# A nanobody against a CdiI immunity protein from Nocardioides

The surface that this nanobody covers is made of loops and adjoining stretches of helix, where acidic side chains lie among tyrosines, glutamines and a tryptophan. It belongs to a CdiI immunity protein domain-containing protein from Nocardioides.

Target sequence: MEAVKYLMGAYFHQDWDIDGGLVSDTVSAFLRERRELVMATVDQIGALLEVDLPEGGLDAQLEEWGCQYYAGETDDAYRAWLKDIRDQMRSFLSTSAAS

Starting nanobody: EVQLVESGGGLVQPGGSLTLSCAASGSTFRIHRMAWYRQAPGKKRELVAGILSTGVALYMDSVKGRFTISRDNAKNSVYLQMNSLRAEDTAVYYCAARVLPDGRPHSLSEYWGQGTLVTVSS

Predicted structure:
């Protein structure tokens, strides 16, 4: 899960919204990373969404990785947020293929 | 700013009990999660138990059934009841809070107490 950990710690840290930012702006900044990292992140978000965690466990794992984004009071809010991020990355990857 | 003050640490024999307390104070904020972490000498800090504003609690496996976290939202306080203590529970215990300050609806801030020492020794 090193790619997801990097995304959380480097992009969704305590000042992630300093420029009045939308989540989509923060993801757009991350999309400037190497394509291999973006692809790994998409795959690892998918894997993370499949892990069977007790309620609050996803929140705790993201916090451990440095995430300071507040999605809501439940892990389902965080799952929805992760799905939205992944969809933006997938859309980028499909429209920016090396051809 | 938020300040966290822990209390209740001390020396206890194996099989004994302690209750840790942590009170949060400061300017306007909403607490998303309060938690207890611990750090034994030479080890990394680890999550022991956490509790959301809804009352949903999470425990590390080694303390399940022995420790109970509870929360008083009116007092902005969290408690850790530690029963059946073992030598491996010896550590400095830290209170932590993740809060949502006014005017930043999606940005959490993290605050830590100074820690309270728990020693489990015969």
């Amino acid at each position: 899960m090193e790619a997801v950990k990097y995304l959380m710690g480097a992009y969704f840290h305590q000042d992630w919204d300093i420029d009045g930012g939308l989540v989509s702006d923060t993801v757009s900044a991350f999309l400037r990373e190497r394509r291999e990292l973006v692809m790994a992140t998409v795959d690892q978000i998918g894997a993370l969404l499949e892990v069977d965690l007790p309620e609050g466990g996803l929140d705790a794992q993201l916090e451990e990785w440095g995430c300071q984004y507040y999605a809501g009071e439940t892990d389902d809010a965080y799952r929805a947020w992760l799905k939205d991020i992944r969809d933006q990355m997938r859309s980028f990857l499909s429209t920016s293929a090396a051809s | 700013e938020v300040q966290l003050v822990e209390s209740g640490g001390g020396l206890v024999q194996p099989g004994g009990s302690l209750t840790l307390s942590c009170a949060a104070s400061g300017s306007t904020f909403r607490i998303h999660r309060m938690a207890w972490y611990r750090q034994a000498p030479g080890k990394k800090r680890e999550l022991v138990a956490g509790i959301l504003s809804t009352g949903v609690a999470l425990y590390m496996d080694s303390v399940k059934g022995r420790f109970t976290i509870s929360r008083d939202n009116a007092k902005n306080s969290v408690y850790l009841q530690m029963n059946s203590l073992r030598a491996e529970d010896t550590a400095v215990y830290y209170c932590a809070a993740r809060v949502l300050p006014d005017g930043r609806p999606h940005s959490l801030s993290e605050y830590w107490g100074q820690g309270t020492l728990v020693t489990v020794s015969s």

All structures and effects described here are computed, with outcomes judged at the predicted interface and nothing measured. Numbering runs sequentially along each chain and follows no antibody scheme.

In the starting model, the binder's CDR3 lies along target residues Q14 to D17 and Q68 to Y70. CDR2 meets target P54 to G56 and E73, while CDR1 and CDR3 both reach the acidic target pair D59 and E63. Each variant is built from, and compared with, the parent sequence, meaning the best design so far. Replacements are always in the binder.

## CDR3 and the edges of the site

In V56A/H106G, two side chains shrink. Binder V56 in CDR2 rests against target E55, while H106 in CDR3 contacts target W16 and Y69 and hydrogen bonds with W16 and Y70. Predicted binding is far weaker. The variant cannot be placed reliably on the target, so its contacts are unknown. Loss of the histidine ring is a plausible cause, although this pair does not isolate it.

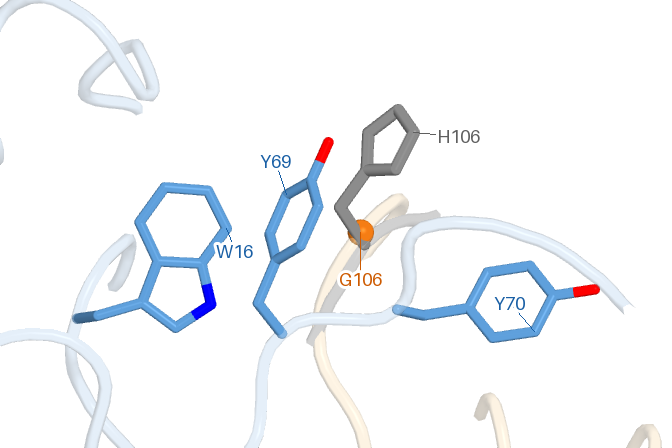
H106G beside target W16, Y69 and Y70, with the old side chain in gray, the new residue in orange and target residues in blue. Throughout, dashed lines are the polar contacts of just the one model drawn; the text follows the consensus of the predictions, so the two can differ.

R104L/E110W exchanges two charged CDR3 residues for hydrophobic ones. R104 forms a salt bridge with target D17 and a hydrogen bond to the Q14 backbone. E110 hydrogen bonds to target Q68 and sits near the like charge of target E63. The modelled interaction gets much weaker, and no dependable arrangement emerges. The missing arginine, the bulky tryptophan or both may be responsible.

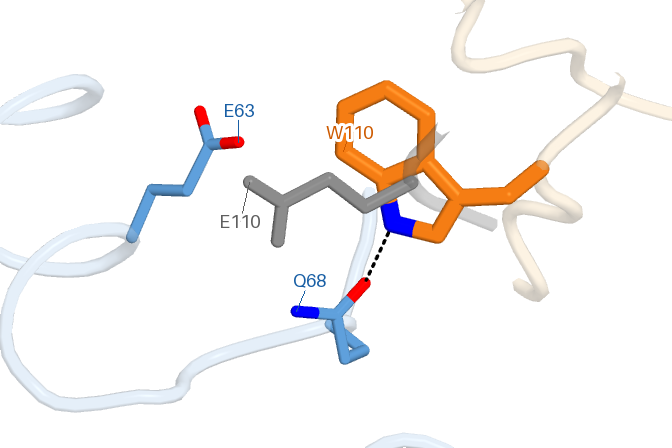
E110W with target E63 and Q68.

T28S removes a methyl group from a CDR1 residue that has no consistent contact with the target. Predicted binding is essentially unchanged, and the parent sequence stays. Serine makes no lasting contact either, which probably explains the indifference.

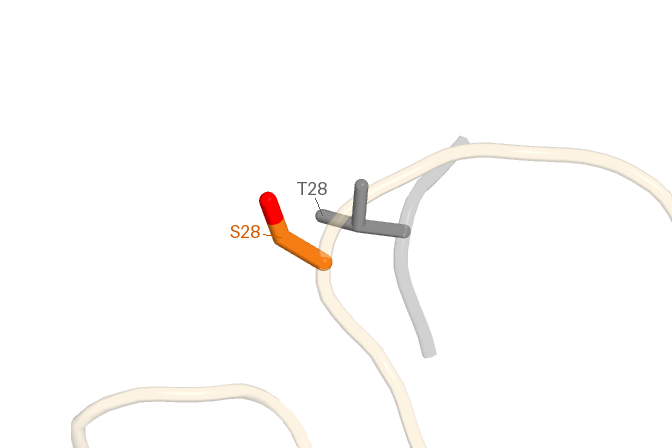
T28S, with no target residue near enough to be drawn.

## CDR2 and the surroundings of target E63

L58T/E110Y alters the CDR2 leucine that lies against target P54 and G56, together with the glutamate beside target E63 and Q68. This variant is a poorer predicted binder. Its placement is too uncertain to read contacts from, so the cost could come from the smaller, polar threonine or from the large aromatic ring.

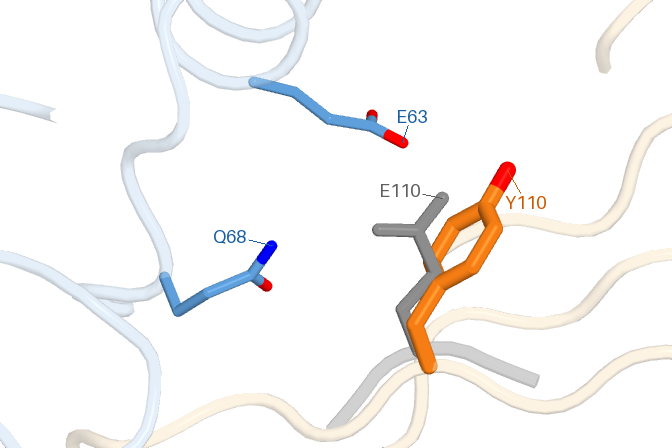
E110Y with target E63 and Q68.

S53D/L58F falls entirely within CDR2, where S53 hydrogen bonds to target E73 and L58 covers target P54 and G56. The result is a large predicted loss, with no trustworthy bound geometry. Aspartate may repel E73, and phenylalanine may be too big for the leucine's place, but neither effect is tested alone.

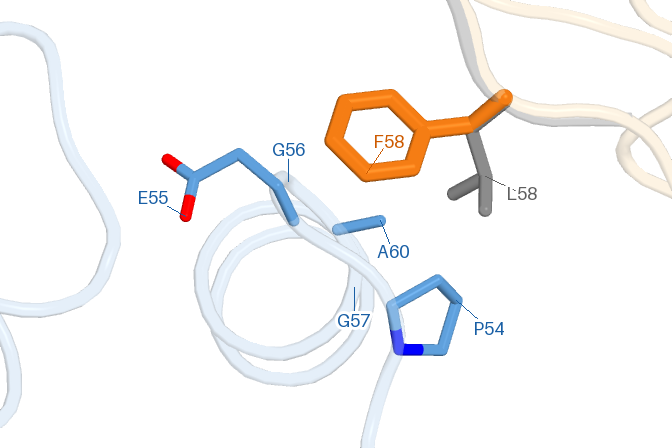
L58F, with the variant laid onto the parent's pose, near target P54, E55, G56, G57 and A60.

E110K reverses the charge of the residue that bonds to target Q68 and lies close to target E63. The modelled interaction gets stronger, and this variant becomes the parent sequence. K110 lies against E63 and forms a salt bridge with it, while binder framework residue Y37 loses its hydrogen bond to E63. The likely benefit is that two negative charges no longer face each other. Tryptophan and tyrosine also remove the charge, but their bulk or their accompanying replacements may outweigh that relief.

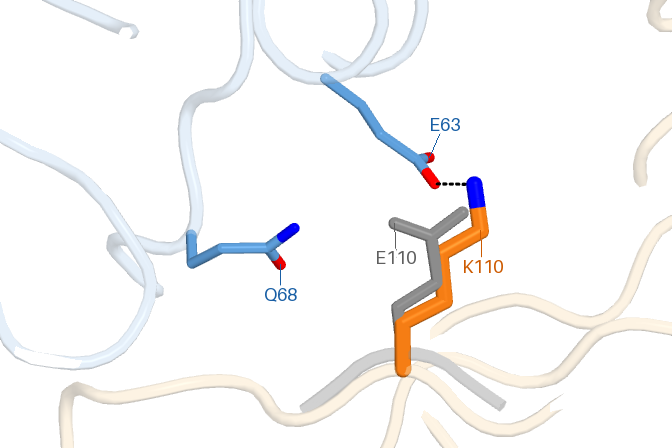
E110K with target E63 and Q68.

L58E puts a carboxylate where leucine meets target P54 and G56. The replacement is predicted to impair binding. Glutamate only grazes target G56 and A60, suggesting that it gives up nonpolar contact and brings a negative charge to an already acidic surface.

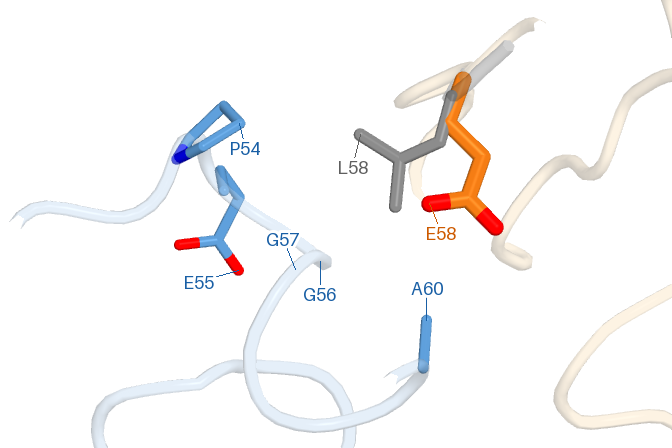
L58E near target P54, E55, G56, G57 and A60.

L58T/R98H changes the same leucine along with a CDR3 arginine. R98 forms salt bridges with target D59 and E63, and hydrogen bonds to target Q68 and the C67 backbone. Predicted binding is weaker. T58 touches only G56, and H98 hydrogen bonds to E63 and Q68 without the salt bridges. Binder Y37 gains hydrogen bonds to target E63 and E64, while binder H32 loses contact with target E73. Either a polar residue at 58 or histidine at 98 could account for the decline.

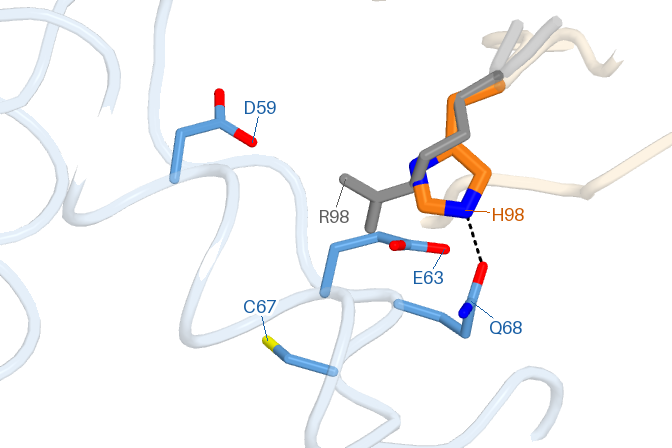
R98H with target D59, E63, C67 and Q68.

V56A/L58V shortens two CDR2 side chains, the first lying against target E55 and the second against target P54 and G56. This is a predicted gain, and both replacements join E110K in the parent sequence. A56 still touches E55, and V58 keeps G56. Elsewhere, binder L52 reaches target G56, binder R33 gains a salt bridge to target D59, and Y37 regains its bond to E63, although H32 loses a hydrogen bond to E73. Smaller nonpolar residues may let the neighbouring parts settle more closely, but the credit belongs to the pair.

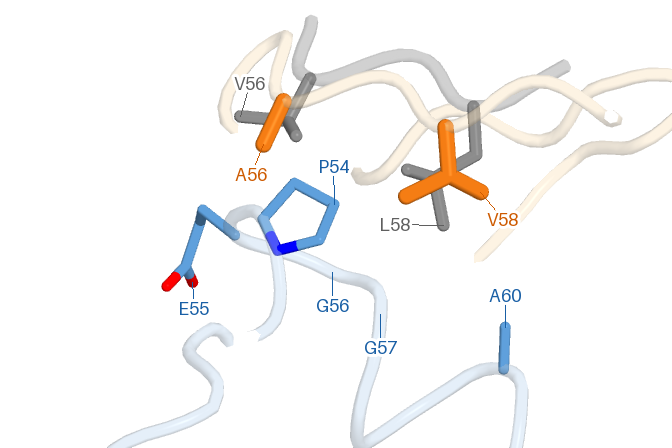
V56A/L58V near target P54, E55, G56, G57 and A60.

## CDR1 and the target loop around W16

H32R replaces a CDR1 histidine that hydrogen bonds to target D59 and nestles among D59, Y70 and E73. The modelled interaction gets weaker. Arginine keeps the Y70 contact and forms a salt bridge with E73, but no longer engages D59. Binder Y37 also loses its bond to target E63, and binder K110 fits less closely there. A new salt bridge apparently does not make up for the fit of the compact ring.

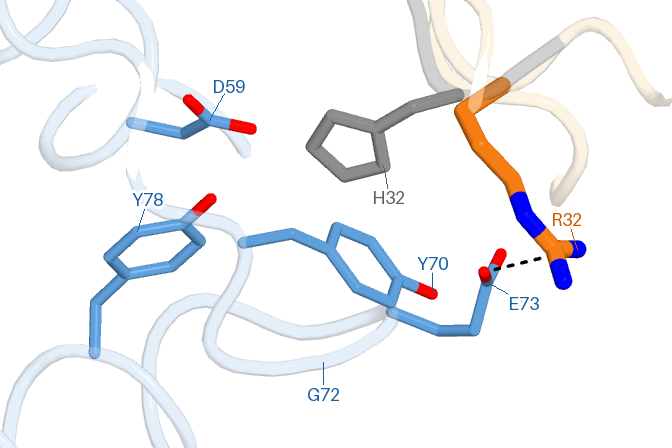
H32R among target D59, Y70, G72, E73 and Y78.

S107F introduces an aromatic ring where a CDR3 serine hydrogen bonds to the backbone of target Q14. Predicted binding holds about level, and the replacement is not kept. Phenylalanine lies against target Q14, W16 and Q68. Binder R104 gains a salt bridge to target D15 but loses its bond to Q14, and binder R98 loses its bond to Q68. The gains and losses seem to cancel.

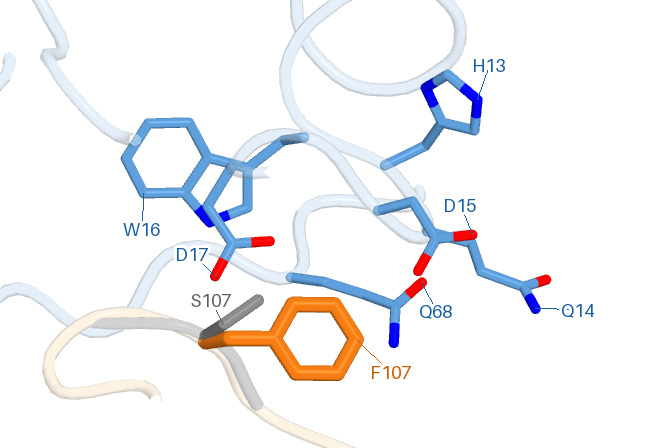
S107F beside target H13 to D17 and Q68.

R104I/L108N changes two CDR3 residues. R104 engages target Q14 and D17, while L108 rests on target Q68 and Y70 and pairs its backbone with that of Q68. The variant is a much poorer predicted binder. I104 has no persistent contact, N108 only brushes Q68 and Y70, and binder H106 loses its backbone hydrogen bond to target W16. CDR3 probably loosens on both target loops at once, although the share due to each replacement is unknown.

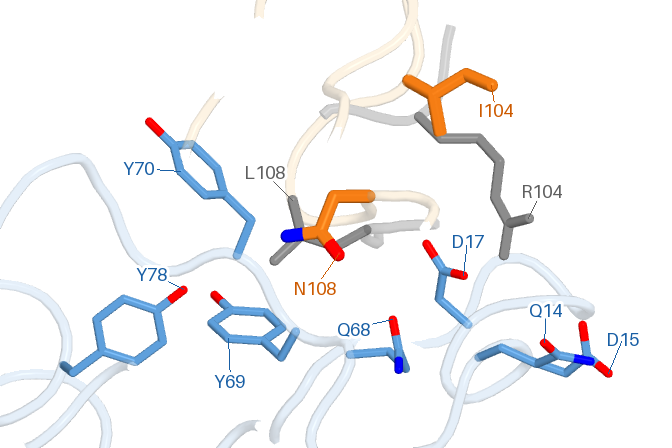
R104I/L108N with target Q14, D15, D17, Q68, Y69, Y70 and Y78.

A56H/R104K enlarges the residue next to target E55 and substitutes lysine for the arginine that engages target Q14 and D17. There is no clear predicted gain or loss, so the parent sequence stands. H56 still contacts E55, whereas K104 makes only glancing contact with D17. Unless the two effects offset each other, position 56 tolerates a larger residue and the exact arginine contacts at 104 are dispensable when a positive charge remains.

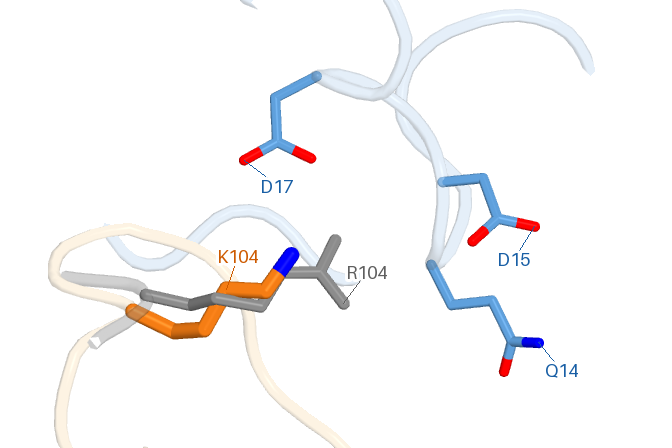
R104K with target Q14, D15 and D17.

## The acidic helix and the neighbouring tyrosines

R33K replaces a CDR1 arginine that forms salt bridges with target D59 and E63 and touches target A60. The modelled interaction is about as strong as before, and arginine stays. Lysine preserves both salt bridges without the A60 contact, so charge may matter more here than the shape of the side chain.

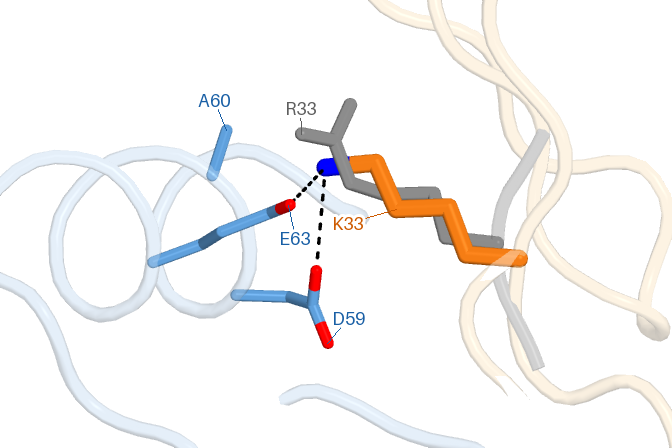
R33K with target D59, A60 and E63.

K110T puts a small neutral residue in place of the lysine paired with target E63. Predicted binding changes little, and the parent sequence keeps lysine. Threonine hydrogen bonds to target Q68, while the salt bridge from 110 disappears, as does that between binder R98 and target D59. This suggests that the earlier gain from E110K owes more to removing the glutamate than to adding an ion pair.

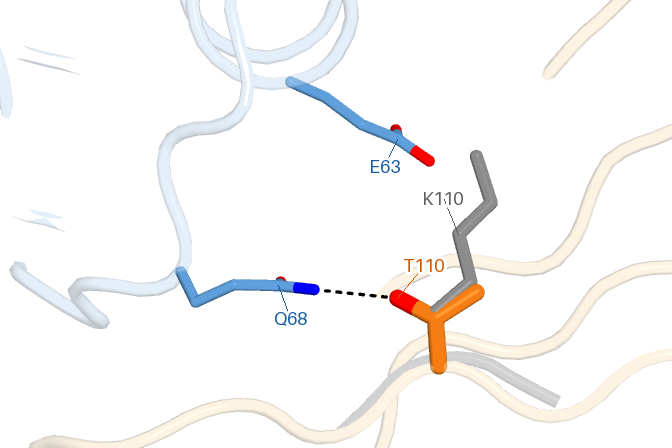
K110T with target E63 and Q68.

H106G, now on its own, removes the ring that lies against target W16 and Y69 and hydrogen bonds to the backbone of target Y70. It is predicted to impair binding. Glycine retains the main-chain hydrogen bonds to W16 and Y70, but the side-chain contacts vanish, and binder Y37 loses its bond to target E63. The ring itself therefore appears to contribute, and glycine's flexibility may add to the cost.

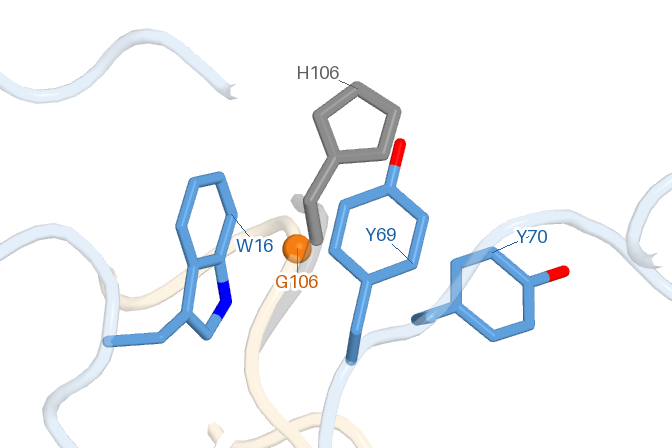
H106G with target W16, Y69 and Y70.

R98L/L100I alters the CDR3 arginine that engages target D59, E63, C67 and Q68, and the leucine that rests on target Y70. Predicted binding is stronger, and both replacements are carried forward. L98 lies against E63 with none of arginine's polar bonds, I100 keeps the Y70 contact, and binder L108 now also reaches target Y69. Binder H32 and S53 lose contacts with target E73. A closer nonpolar fit of CDR3 is possible, as is a lower cost of shedding water, but the contacts alone do not explain the gain, and neither replacement is isolated.

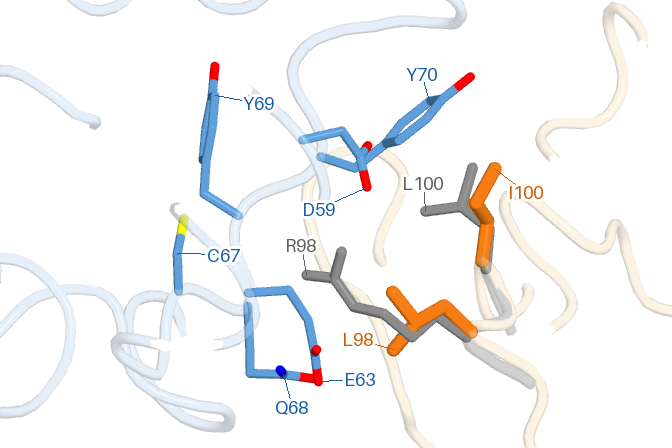
R98L/L100I with target D59, E63, C67, Q68, Y69 and Y70.

## The interface as a whole

The best design carries V56A/L58V/R98L/L100I/E110K. It is a far better predicted binder than the starting nanobody, with moderate confidence in the modelled interface.

Final sequence: EVQLVESGGGLVQPGGSLTLSCAASGSTFRIHRMAWYRQAPGKKRELVAGILSTGAAVYMDSVKGRFTISRDNAKNSVYLQMNSLRAEDTAVYYCAALVIPDGRPHSLSKYWGQGTLVTVSS

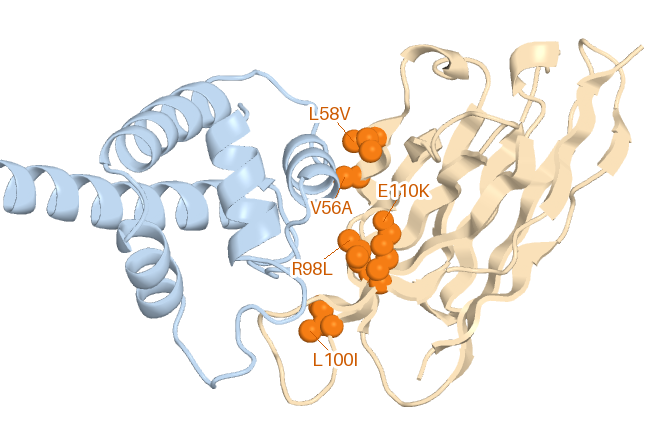
The whole final complex, with the target in pale blue, the binder in pale orange and side chains that differ from the start as orange spheres.

Against the target's aromatic patch of W16, Y69 and Y70, the predictions favor a CDR3 that combines backbone hydrogen bonds with close side-chain contact. Histidine at binder position 106 has the most direct support, and L108 and I100 supply the neighbouring nonpolar surface. A positive residue at binder position 104, facing target D17, is a reasonable choice, although that position is only ever changed alongside another.

At target D59 and E63, the predictions favor histidine over arginine at binder position 32, accept either arginine or lysine at 33, and prefer lysine or threonine to glutamate at 110. An acidic surface does not need a positive partner at every position: leucine at 98, together with isoleucine at 100, does better in the models than the salt-bridging arginine with L100. Beside target E55 and G56, the favored binder pair is small and nonpolar, A56 with V58, and position 56 appears the more tolerant.

The predictions argue against a negative charge at binder position 58 or 110, glycine at 106 and arginine at 32. With less certainty, because the evidence comes from paired replacements, they also discourage aspartate at 53, threonine at 58, histidine at 98, aromatic rings at 58 or 110, a hydrophobic residue at 104 and asparagine at 108.